# Designing a minibinder against an OmpH family outer membrane protein from Saccharospirillaceae

Target sequence: MTTLISPRIFVSALLAFFVSAGAMAQSSGEARIAVLDQEYVLFQSEAAKQATAELRQSFGGEERRVRQLEEEVTELRARLDADAGLLTENELTSLNLQIESKLREREELVRRLQSAQQNRRQAFLREYESVLTSVLEDIIVEQNIVLLVSAAEVIYARPELDITPLALDRFNAAIAAGNN

Starting binder sequence: SREARARRLRRVLRDFLDGDADPDDFWWFVYRVDYLAAGLSSSERDEVAEDVIDELDDDDDDDADFVRAVLDDDDDDDSDVYTAFRRLMARRRR

Structure prediction before any mutation:
Amino acid sequence: MTTLISPRIFVSALLAFFVSAGAMAQSSGEARIAVLDQEYVLFQSEAAKQATAELRQSFGGEERRVRQLEEEVTELRARLDADAGLLTENELTSLNLQIESKLREREELVRRLQSAQQNRRQAFLREYESVLTSVLEDIIVEQNIVLLVSAAEVIYARPELDITPLALDRFNAAIAAGNN
Amino acid sequence: SREARARRLRRVLRDFLDGDADPDDFWWFVYRVDYLAAGLSSSERDEVAEDVIDELDDDDDDDADFVRAVLDDDDDDDSDVYTAFRRLMARRRR
Repeated sequence: MTTLISPRIFVSALLAFFVSAGAMAQSSGEARIAVLDQEYVLFQSEAAKQATAELRQSFGGEERRVRQLEEEVTELRARLDADAGLLTENELTSLNLQIESKLREREELVRRLQSAQQNRRQAFLREYESVLTSVLEDIIVEQNIVLLVSAAEVIYARPELDITPLALDRFNAAIAAGNN
Repeated sequence: SREARARRLRRVLRDFLDGDADPDDFWWFVYRVDYLAAGLSSSERDEVAEDVIDELDDDDDDDADFVRAVLDDDDDDDSDVYTAFRRLMARRRR
């Protein structure tokens, strides 16, 4: 019986190969575990702050108009309630038409705000999730990270394992470079 | 994981309800909720809503309505969410 490499040895080597992808990283340097809050990086970034500021610049007037319309409707309803027995039929009709017209304008403004917000959200997620992935791949290689865990899944990690601040800084830098 | 998303979503909602909600940040808050909820089923969203609502005082009906609205699966009608938010803000002003 020849002592060739048996199928059992190949199976064990394949399992060791999958497990030892991390071991190969260990043998070339000190293997590390890291923790990341990915949601924090996306939503506390300068890109997120700029997206919020752009919405405020673009639609702050519409939001103020919505508040104004709500106040005007409140005043008209209060007059209707307080003065119902004192108002002519024409005045009652005019107040109700004004209320209806203001509510229609409010709803259109809210729908426009909703559409703009949905468009900005889709663009933000599409553009910046890929940037974050690229940033994380670089950090993983640089620090020889063999396991990256979501902060949401961790009961405790020492602060030196938490790459969230580094990922945030790199994410912000990558966005700034692409905007030039 | 879906459990991690649900736990974070509960936290985000609780923090929003407990803090001073800034109308100018409302739409960004909706982005964050939608991001966390994207992988959740309708029943998982309902569980999150019930958990958050169970912690509210009995007279916080506008808060409960807001939580239900923001977690509703009807993605075409964020106008209902904004209206519920405006009612919440109006009630909290004195």

Nothing here is measured; every structure and every effect on binding is predicted.

## Step 1

Where does the binder variant S1->N + R8->K + D75->S + D76->S stand against the reference, the best design so far?

Prediction: Behind it, so the starting design remains the reference. There, binder S1 hydrogen-bonds to target E153, R8 forms salt bridges with target D37 and E39, and D75 and D76 make no lasting contact. Lysine keeps the charge but may bridge the acids less well. The variant has no reliable pose to confirm this.

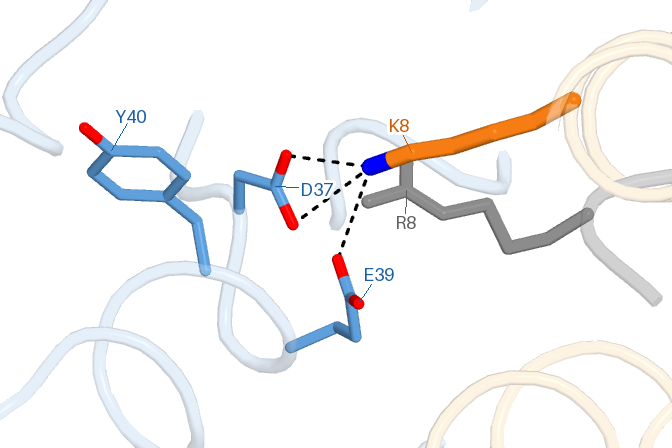
R8->K near target D37 and E39, with the old side chain gray, the new one orange and target residues blue. These views use one predicted model apiece and draw its polar contacts as dashes; some don't hold up in repeat predictions, and the text doesn't count them.

## Step 2

What happens to binding when the binder carries W28->L + Y31->F?

Prediction: Binding probably improves, and this becomes the reference. Both positions lie on binder helix 2. L28 keeps target F43 and A48, trading A51 and F124 for T52. F31 loses tyrosine's hydrogen bonds to the target backbone but still packs against F43, Q117, R120 and R121, and adds T52. The trimmer nonpolar pair may seat the helix better.

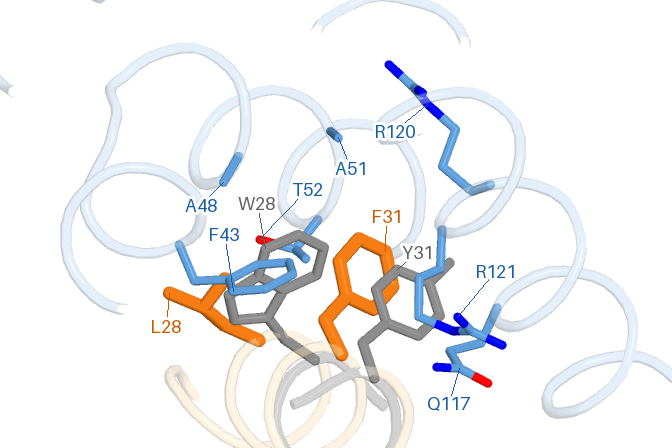
W28->L + Y31->F among target F43, A48, T52 and R121.

## Step 3

Does R8->F + L36->M compromise binding?

Prediction: Yes, binding is compromised. Binder F8 rests on target A151 and A152 instead of pairing with D37 and E39, while M36 loses leucine's contact with target E39. Removing a positive charge from this acidic patch is a plausible cause.

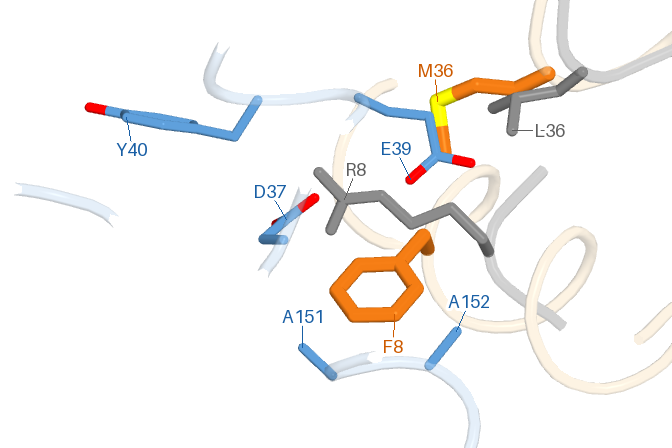
R8->F + L36->M near target D37, E39 and A152.

## Step 4

Briefly: R7->E + R8->A + Y35->M + D80->F and binding?

Prediction: Severely impaired, with no dependable pose. In the reference, binder R7 hydrogen-bonds to the backbone of target A152, R8 pairs with the acids, Y35 lies against target E39, L42, F43 and L125, and D80 touches target V110. Losing both arginines and the aromatic ring probably removes too much at once.

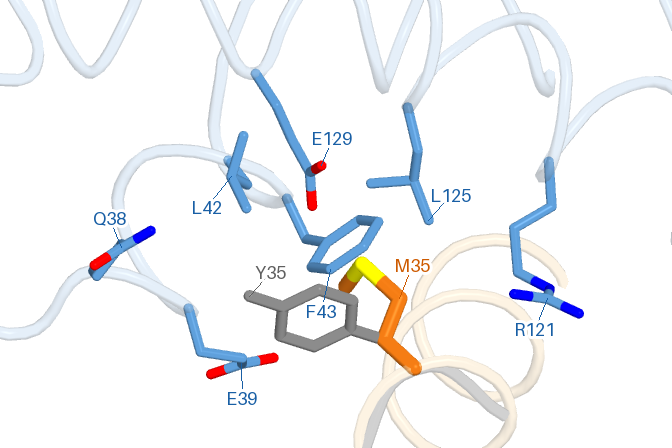
Y35->M near target E39, F43 and L125, overlaid on the earlier design's pose.

## Step 5

Would you expect R32->S + D34->G + D75->P + Y82->L to help the binder engage the target?

Prediction: No, engagement seems about unchanged, and the reference stays. Binder S32 replaces a salt bridge to target E39 with a hydrogen bond. G34 gives up bonds to target Q117 and R121, and P75 only grazes the target. L82 keeps target L113 but loses V66 and V110. These lost contacts appear dispensable, or are offset by gains such as binder T83 bonding to target E70.

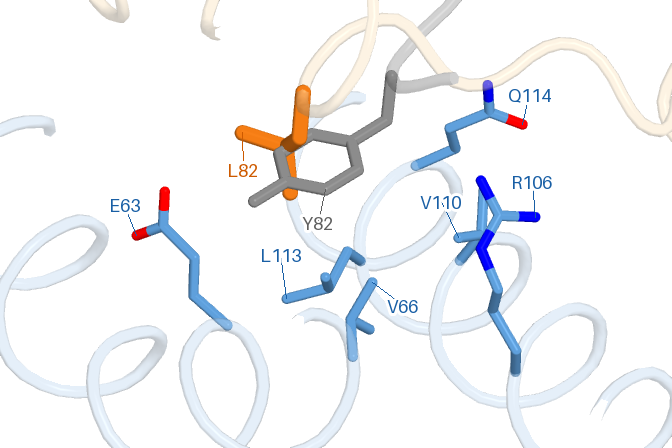
Y82->L near target V66, V110 and L113.

## Step 6

Where does D34->Q + Y35->L stand against the reference?

Prediction: Far behind, with no trustworthy pose. Glutamine removes binder D34's charge beside target R121, and leucine removes Y35's ring from target F43 and L125. Because step 5 tolerates glycine at 34, suspicion falls mainly on losing the tyrosine.

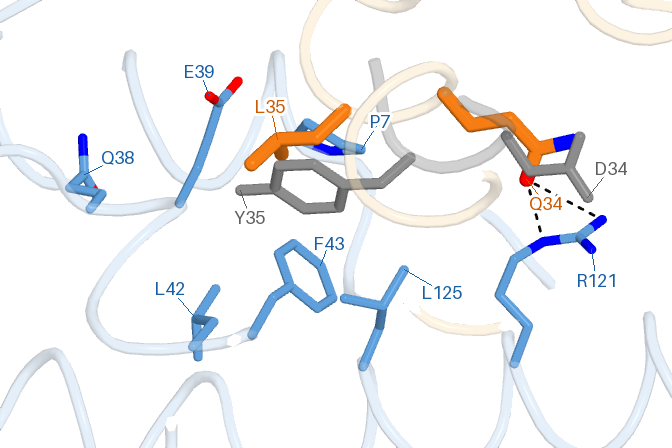
D34->Q + Y35->L near target F43, R121 and L125.

## Step 7

What happens to binding with S1->E + L28->M + R32->Q + Y35->V?

Prediction: Binding probably deteriorates sharply, and the pose is unresolved. Binder E1 would put an acid beside target E153, M28 alters the packing at target A48 and T52, and Q32 cannot form a salt bridge with target E39. V35 is probably too short to cover tyrosine's patch.

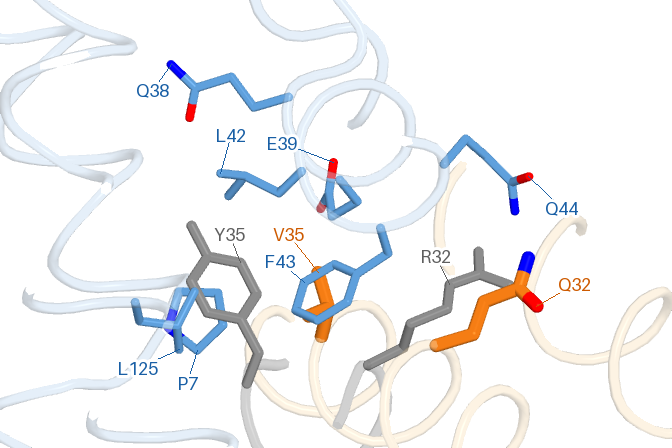
R32->Q + Y35->V near target E39, F43 and L125.

## Step 8

Does A4->G + D34->N + Y35->Q + V81->Q compromise binding?

Prediction: Yes, heavily, and no convincing pose emerges. In the reference, binder A4 touches target A152, D34 pairs with target R121, and V81 only brushes target Q114. Glycine may loosen helix 1, while glutamine at 35 likely suits target F43 and L125 poorly.

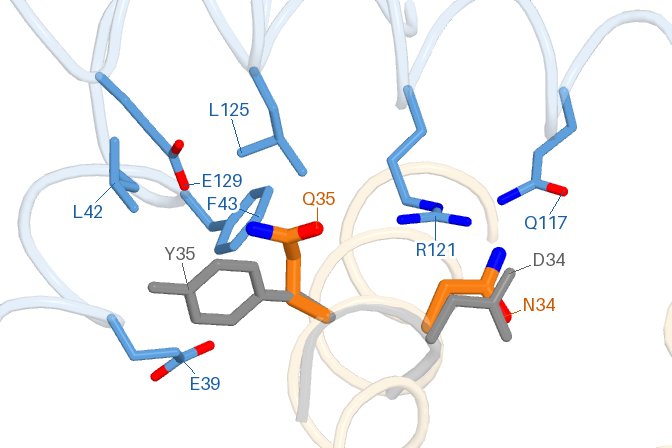
D34->N + Y35->Q near target F43, R121 and L125, overlaid on the earlier design's pose.

## Step 9

Briefly: S1->D + A4->L and binding?

Prediction: Impaired. Binder D1 replaces serine's hydrogen bonds to target E153 with a like charge. L4 reaches target E153 as well as A152, and binder R7 loses its bond to the A152 backbone. Repulsion, crowding or both may displace helix 1.

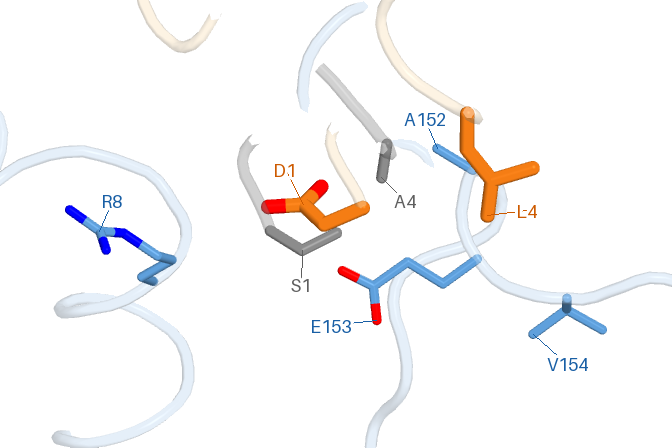
S1->D + A4->L beside target A152 and E153.

## Step 10

Would you expect S1->V + Y82->E to help engagement?

Prediction: No, it should hinder engagement greatly, and the pose is uncertain. Valine lacks the hydroxyl that binder S1 offers target E153. Binder Y82, on helix 5, covers target V66, V110 and L113, a nonpolar patch where a charged glutamate is likely unwelcome.

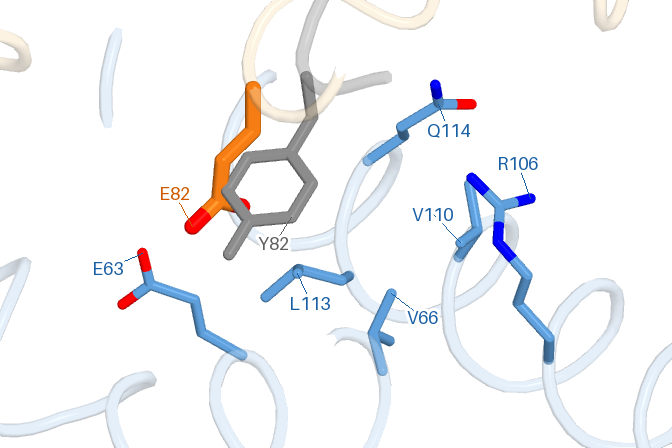
Y82->E near target E63, V66, V110 and L113.

## Step 11

Where does V30->T + R32->W stand against the reference?

Prediction: Ahead, and it becomes the new reference. Binder T30 resembles valine in shape but hydrogen-bonds to target Q117, which valine merely touches. W32 gives up the salt bridge to target E39 and lays its ring against F43 and Q44. Either swap may supply the gain, which comes despite binder D34 losing its salt bridge to target R121.

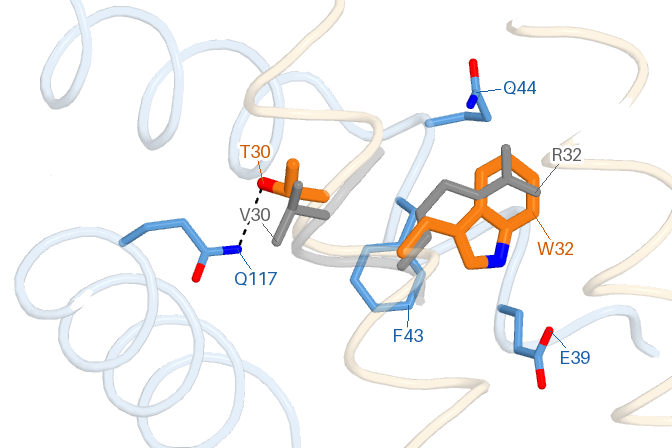
V30->T + R32->W near target F43, Q44 and Q117.

## Step 12

What happens to binding with S1->L + R8->L + D24->S + Y35->F?

Prediction: Binding probably falls steeply, with no credible pose. The swaps remove binder side chains that bond to the target: S1 to E153, R8 to D37 and E39, and D24 to R56. F35 keeps the ring but drops the hydroxyl. The combined loss of polar groups may be responsible.

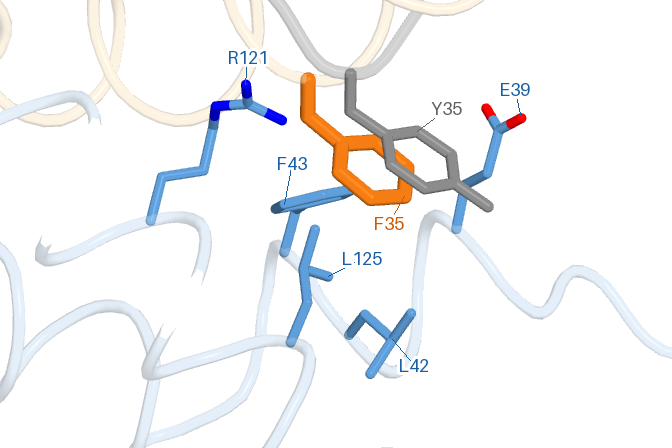
Y35->F near target E39, F43 and L125, overlaid on the earlier design's pose.

## Step 13

Does V12->L + P23->E + G39->Q + L88->R compromise binding?

Prediction: It doesn't; it strengthens it, giving a new reference. Binder P23 only skims target R56, whereas E23 forms salt bridges with R56 and R67, despite target E63 nearby. Binder positions 12, 39 and 88 make no lasting target contact before or after. The bridges are the visible explanation, though the other swaps could stabilize the binder's helices.

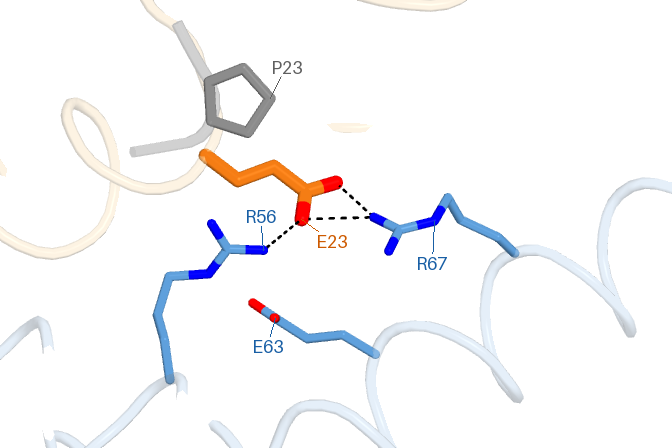
P23->E among target R56, E63 and R67.

## Step 14

Briefly: A4->D + Y35->F and binding?

Prediction: Greatly impaired. Binder D4 still touches target A152 but brings a negative charge near E153, and binder S1 and R7 lose hydrogen bonds to that region. F35 keeps tyrosine's contacts with target E39, F43 and L125. The contacts thus implicate D4, without excluding a role for the missing hydroxyl.

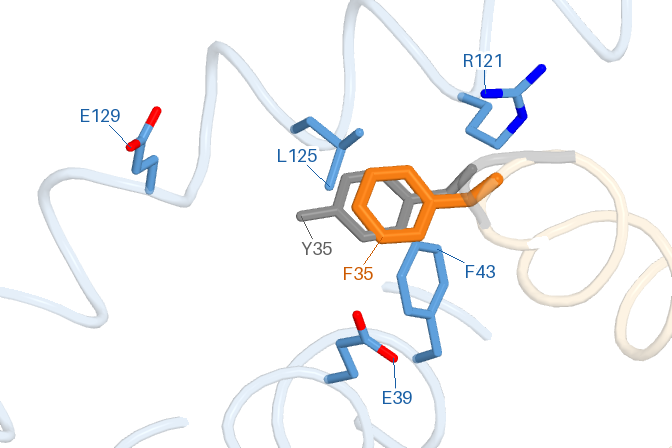
Y35->F near target E39, F43 and L125.

## Step 15

Would you expect S1->Q + D80->S to help engagement?

Prediction: No, engagement seems essentially unaffected, and the reference stays. Binder Q1 loses serine's hydrogen bonds to target E153. S80 hydrogen-bonds to target E70, whereas aspartate only brushes V110 and Q114. Gain and loss may cancel, or neither may matter much.

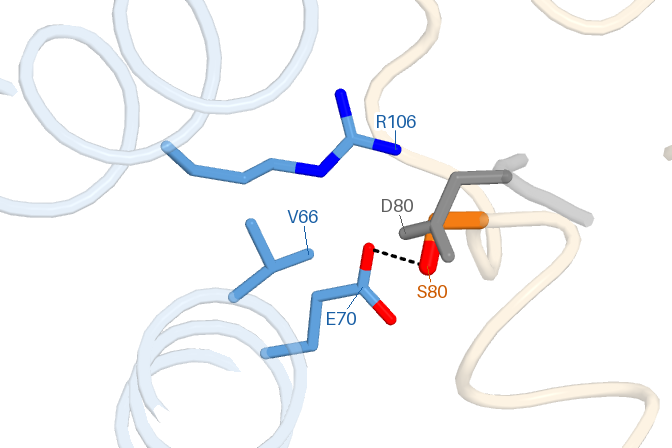
D80->S near target E70 and R106, with the old binder overlaid on the new pose.

## Step 16

Where does A4->H + F31->E + D34->Y + Y82->F stand against the reference?

Prediction: Far behind. Binder E31 gains a salt bridge with target R121 but, of phenylalanine's broad packing, keeps only F43. H4 bonds to the backbone of target A152 as binder R7 lets go. Y34 loses the hydrogen bond to target Q117, and F82 retains only target L113. Putting a charge in place of the central ring is the likeliest cost.

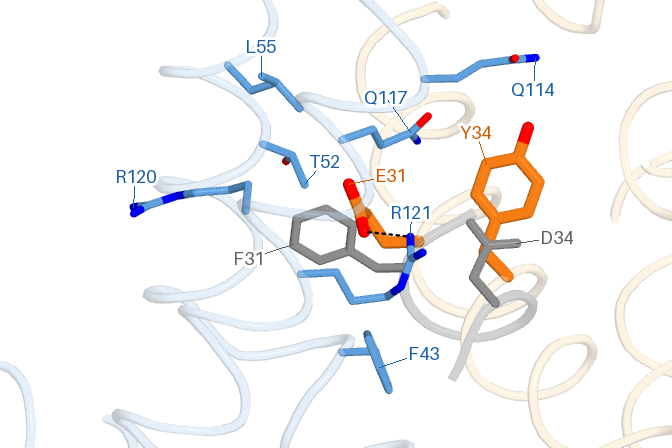
F31->E + D34->Y near target F43, Q117 and R121.

## Step 17

What happens to binding with A4->S + Y82->D?

Prediction: Binding probably deteriorates. Binder S4 still touches target A152, although S1 and R7 lose hydrogen bonds nearby. D82 leaves target V66, V110 and L113 and sits against the like-charged E63. As in step 10, an acid seems a poor fit here.

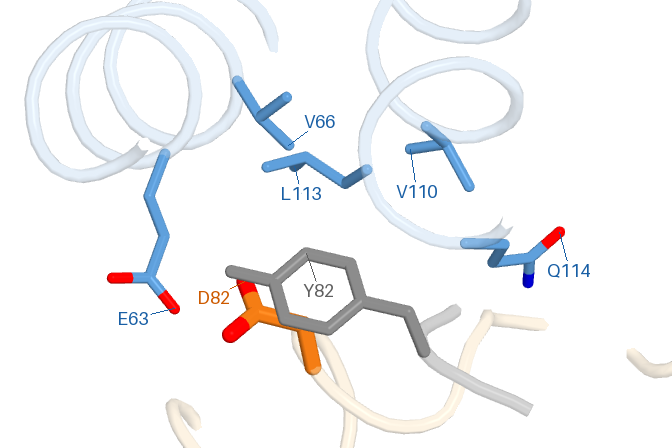
Y82->D near target E63, V66, V110 and L113.

## Step 18

Does R7->Q + L28->I + W32->H + Y35->W compromise binding?

Prediction: Yes, binding is compromised. Binder Q7 loses the bond to target A152, and I28 keeps target A48 but loses K49 and T52. H32 preserves the reference tryptophan's hydrogen bond to target E39 without reaching Y40 or Q44. W35 trades target L125 for L42. Thinner packing along helix 2 may explain the decline.

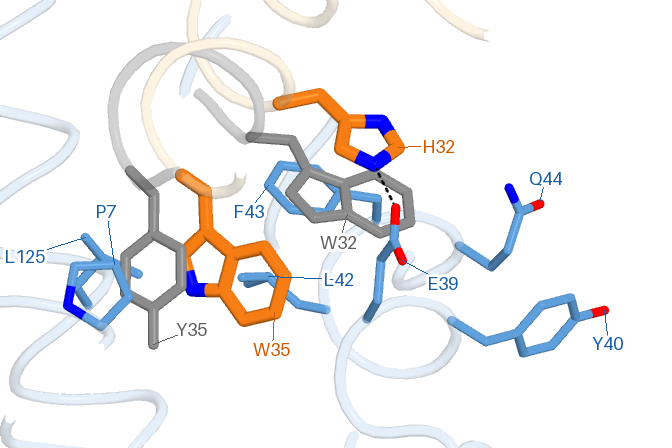
W32->H + Y35->W near target E39, F43, Q44 and L125.

## The final design

The best design comes from step 13 and carries V12->L + P23->E + W28->L + V30->T + Y31->F + R32->W + G39->Q + L88->R. It is predicted to bind far better than the start, with a confidently modelled interface.

Final binder sequence: SREARARRLRRLLRDFLDGDADEDDFWLFTFWVDYLAAQLSSSERDEVAEDVIDELDDDDDDDADFVRAVLDDDDDDDSDVYTAFRRRMARRRR

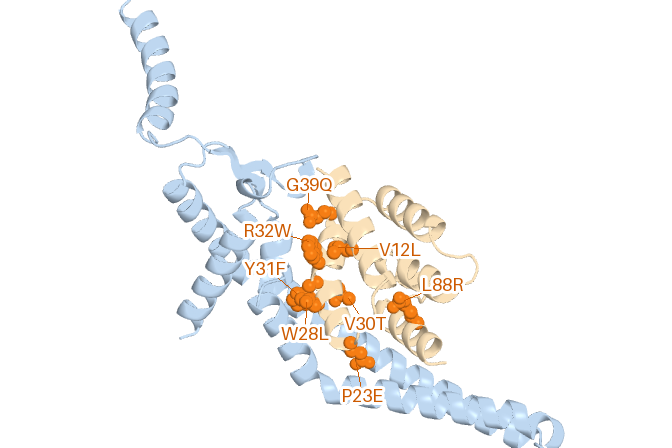
The final complex, with the target pale blue, the binder pale orange and side chains that differ from the start as orange spheres.

## What the predictions favor

Binder helix 2 carries the interface. The predictions favor leucine at 28 against target A48 and T52, and aromatic rings at 31, 32 and 35 around target F43. Binder W27, never swapped, packs between target L55 and L113. Every variant replacing Y35 fares worse, although each includes other swaps.

Around this core, the models favor binder E23 and D24 facing target R56, a hydrogen-bonding T30 at target Q117, and R7 and R8 facing target A152, D37 and E39. Position 4 fares best as alanine. Position 82 suits tyrosine, or possibly leucine, against target L113.

The predictions argue against acids at binder positions 1 and 4, near target E153, and at 31 and 82, where nonpolar packing appears to matter. Because all swaps come in groups, these preferences remain inferences.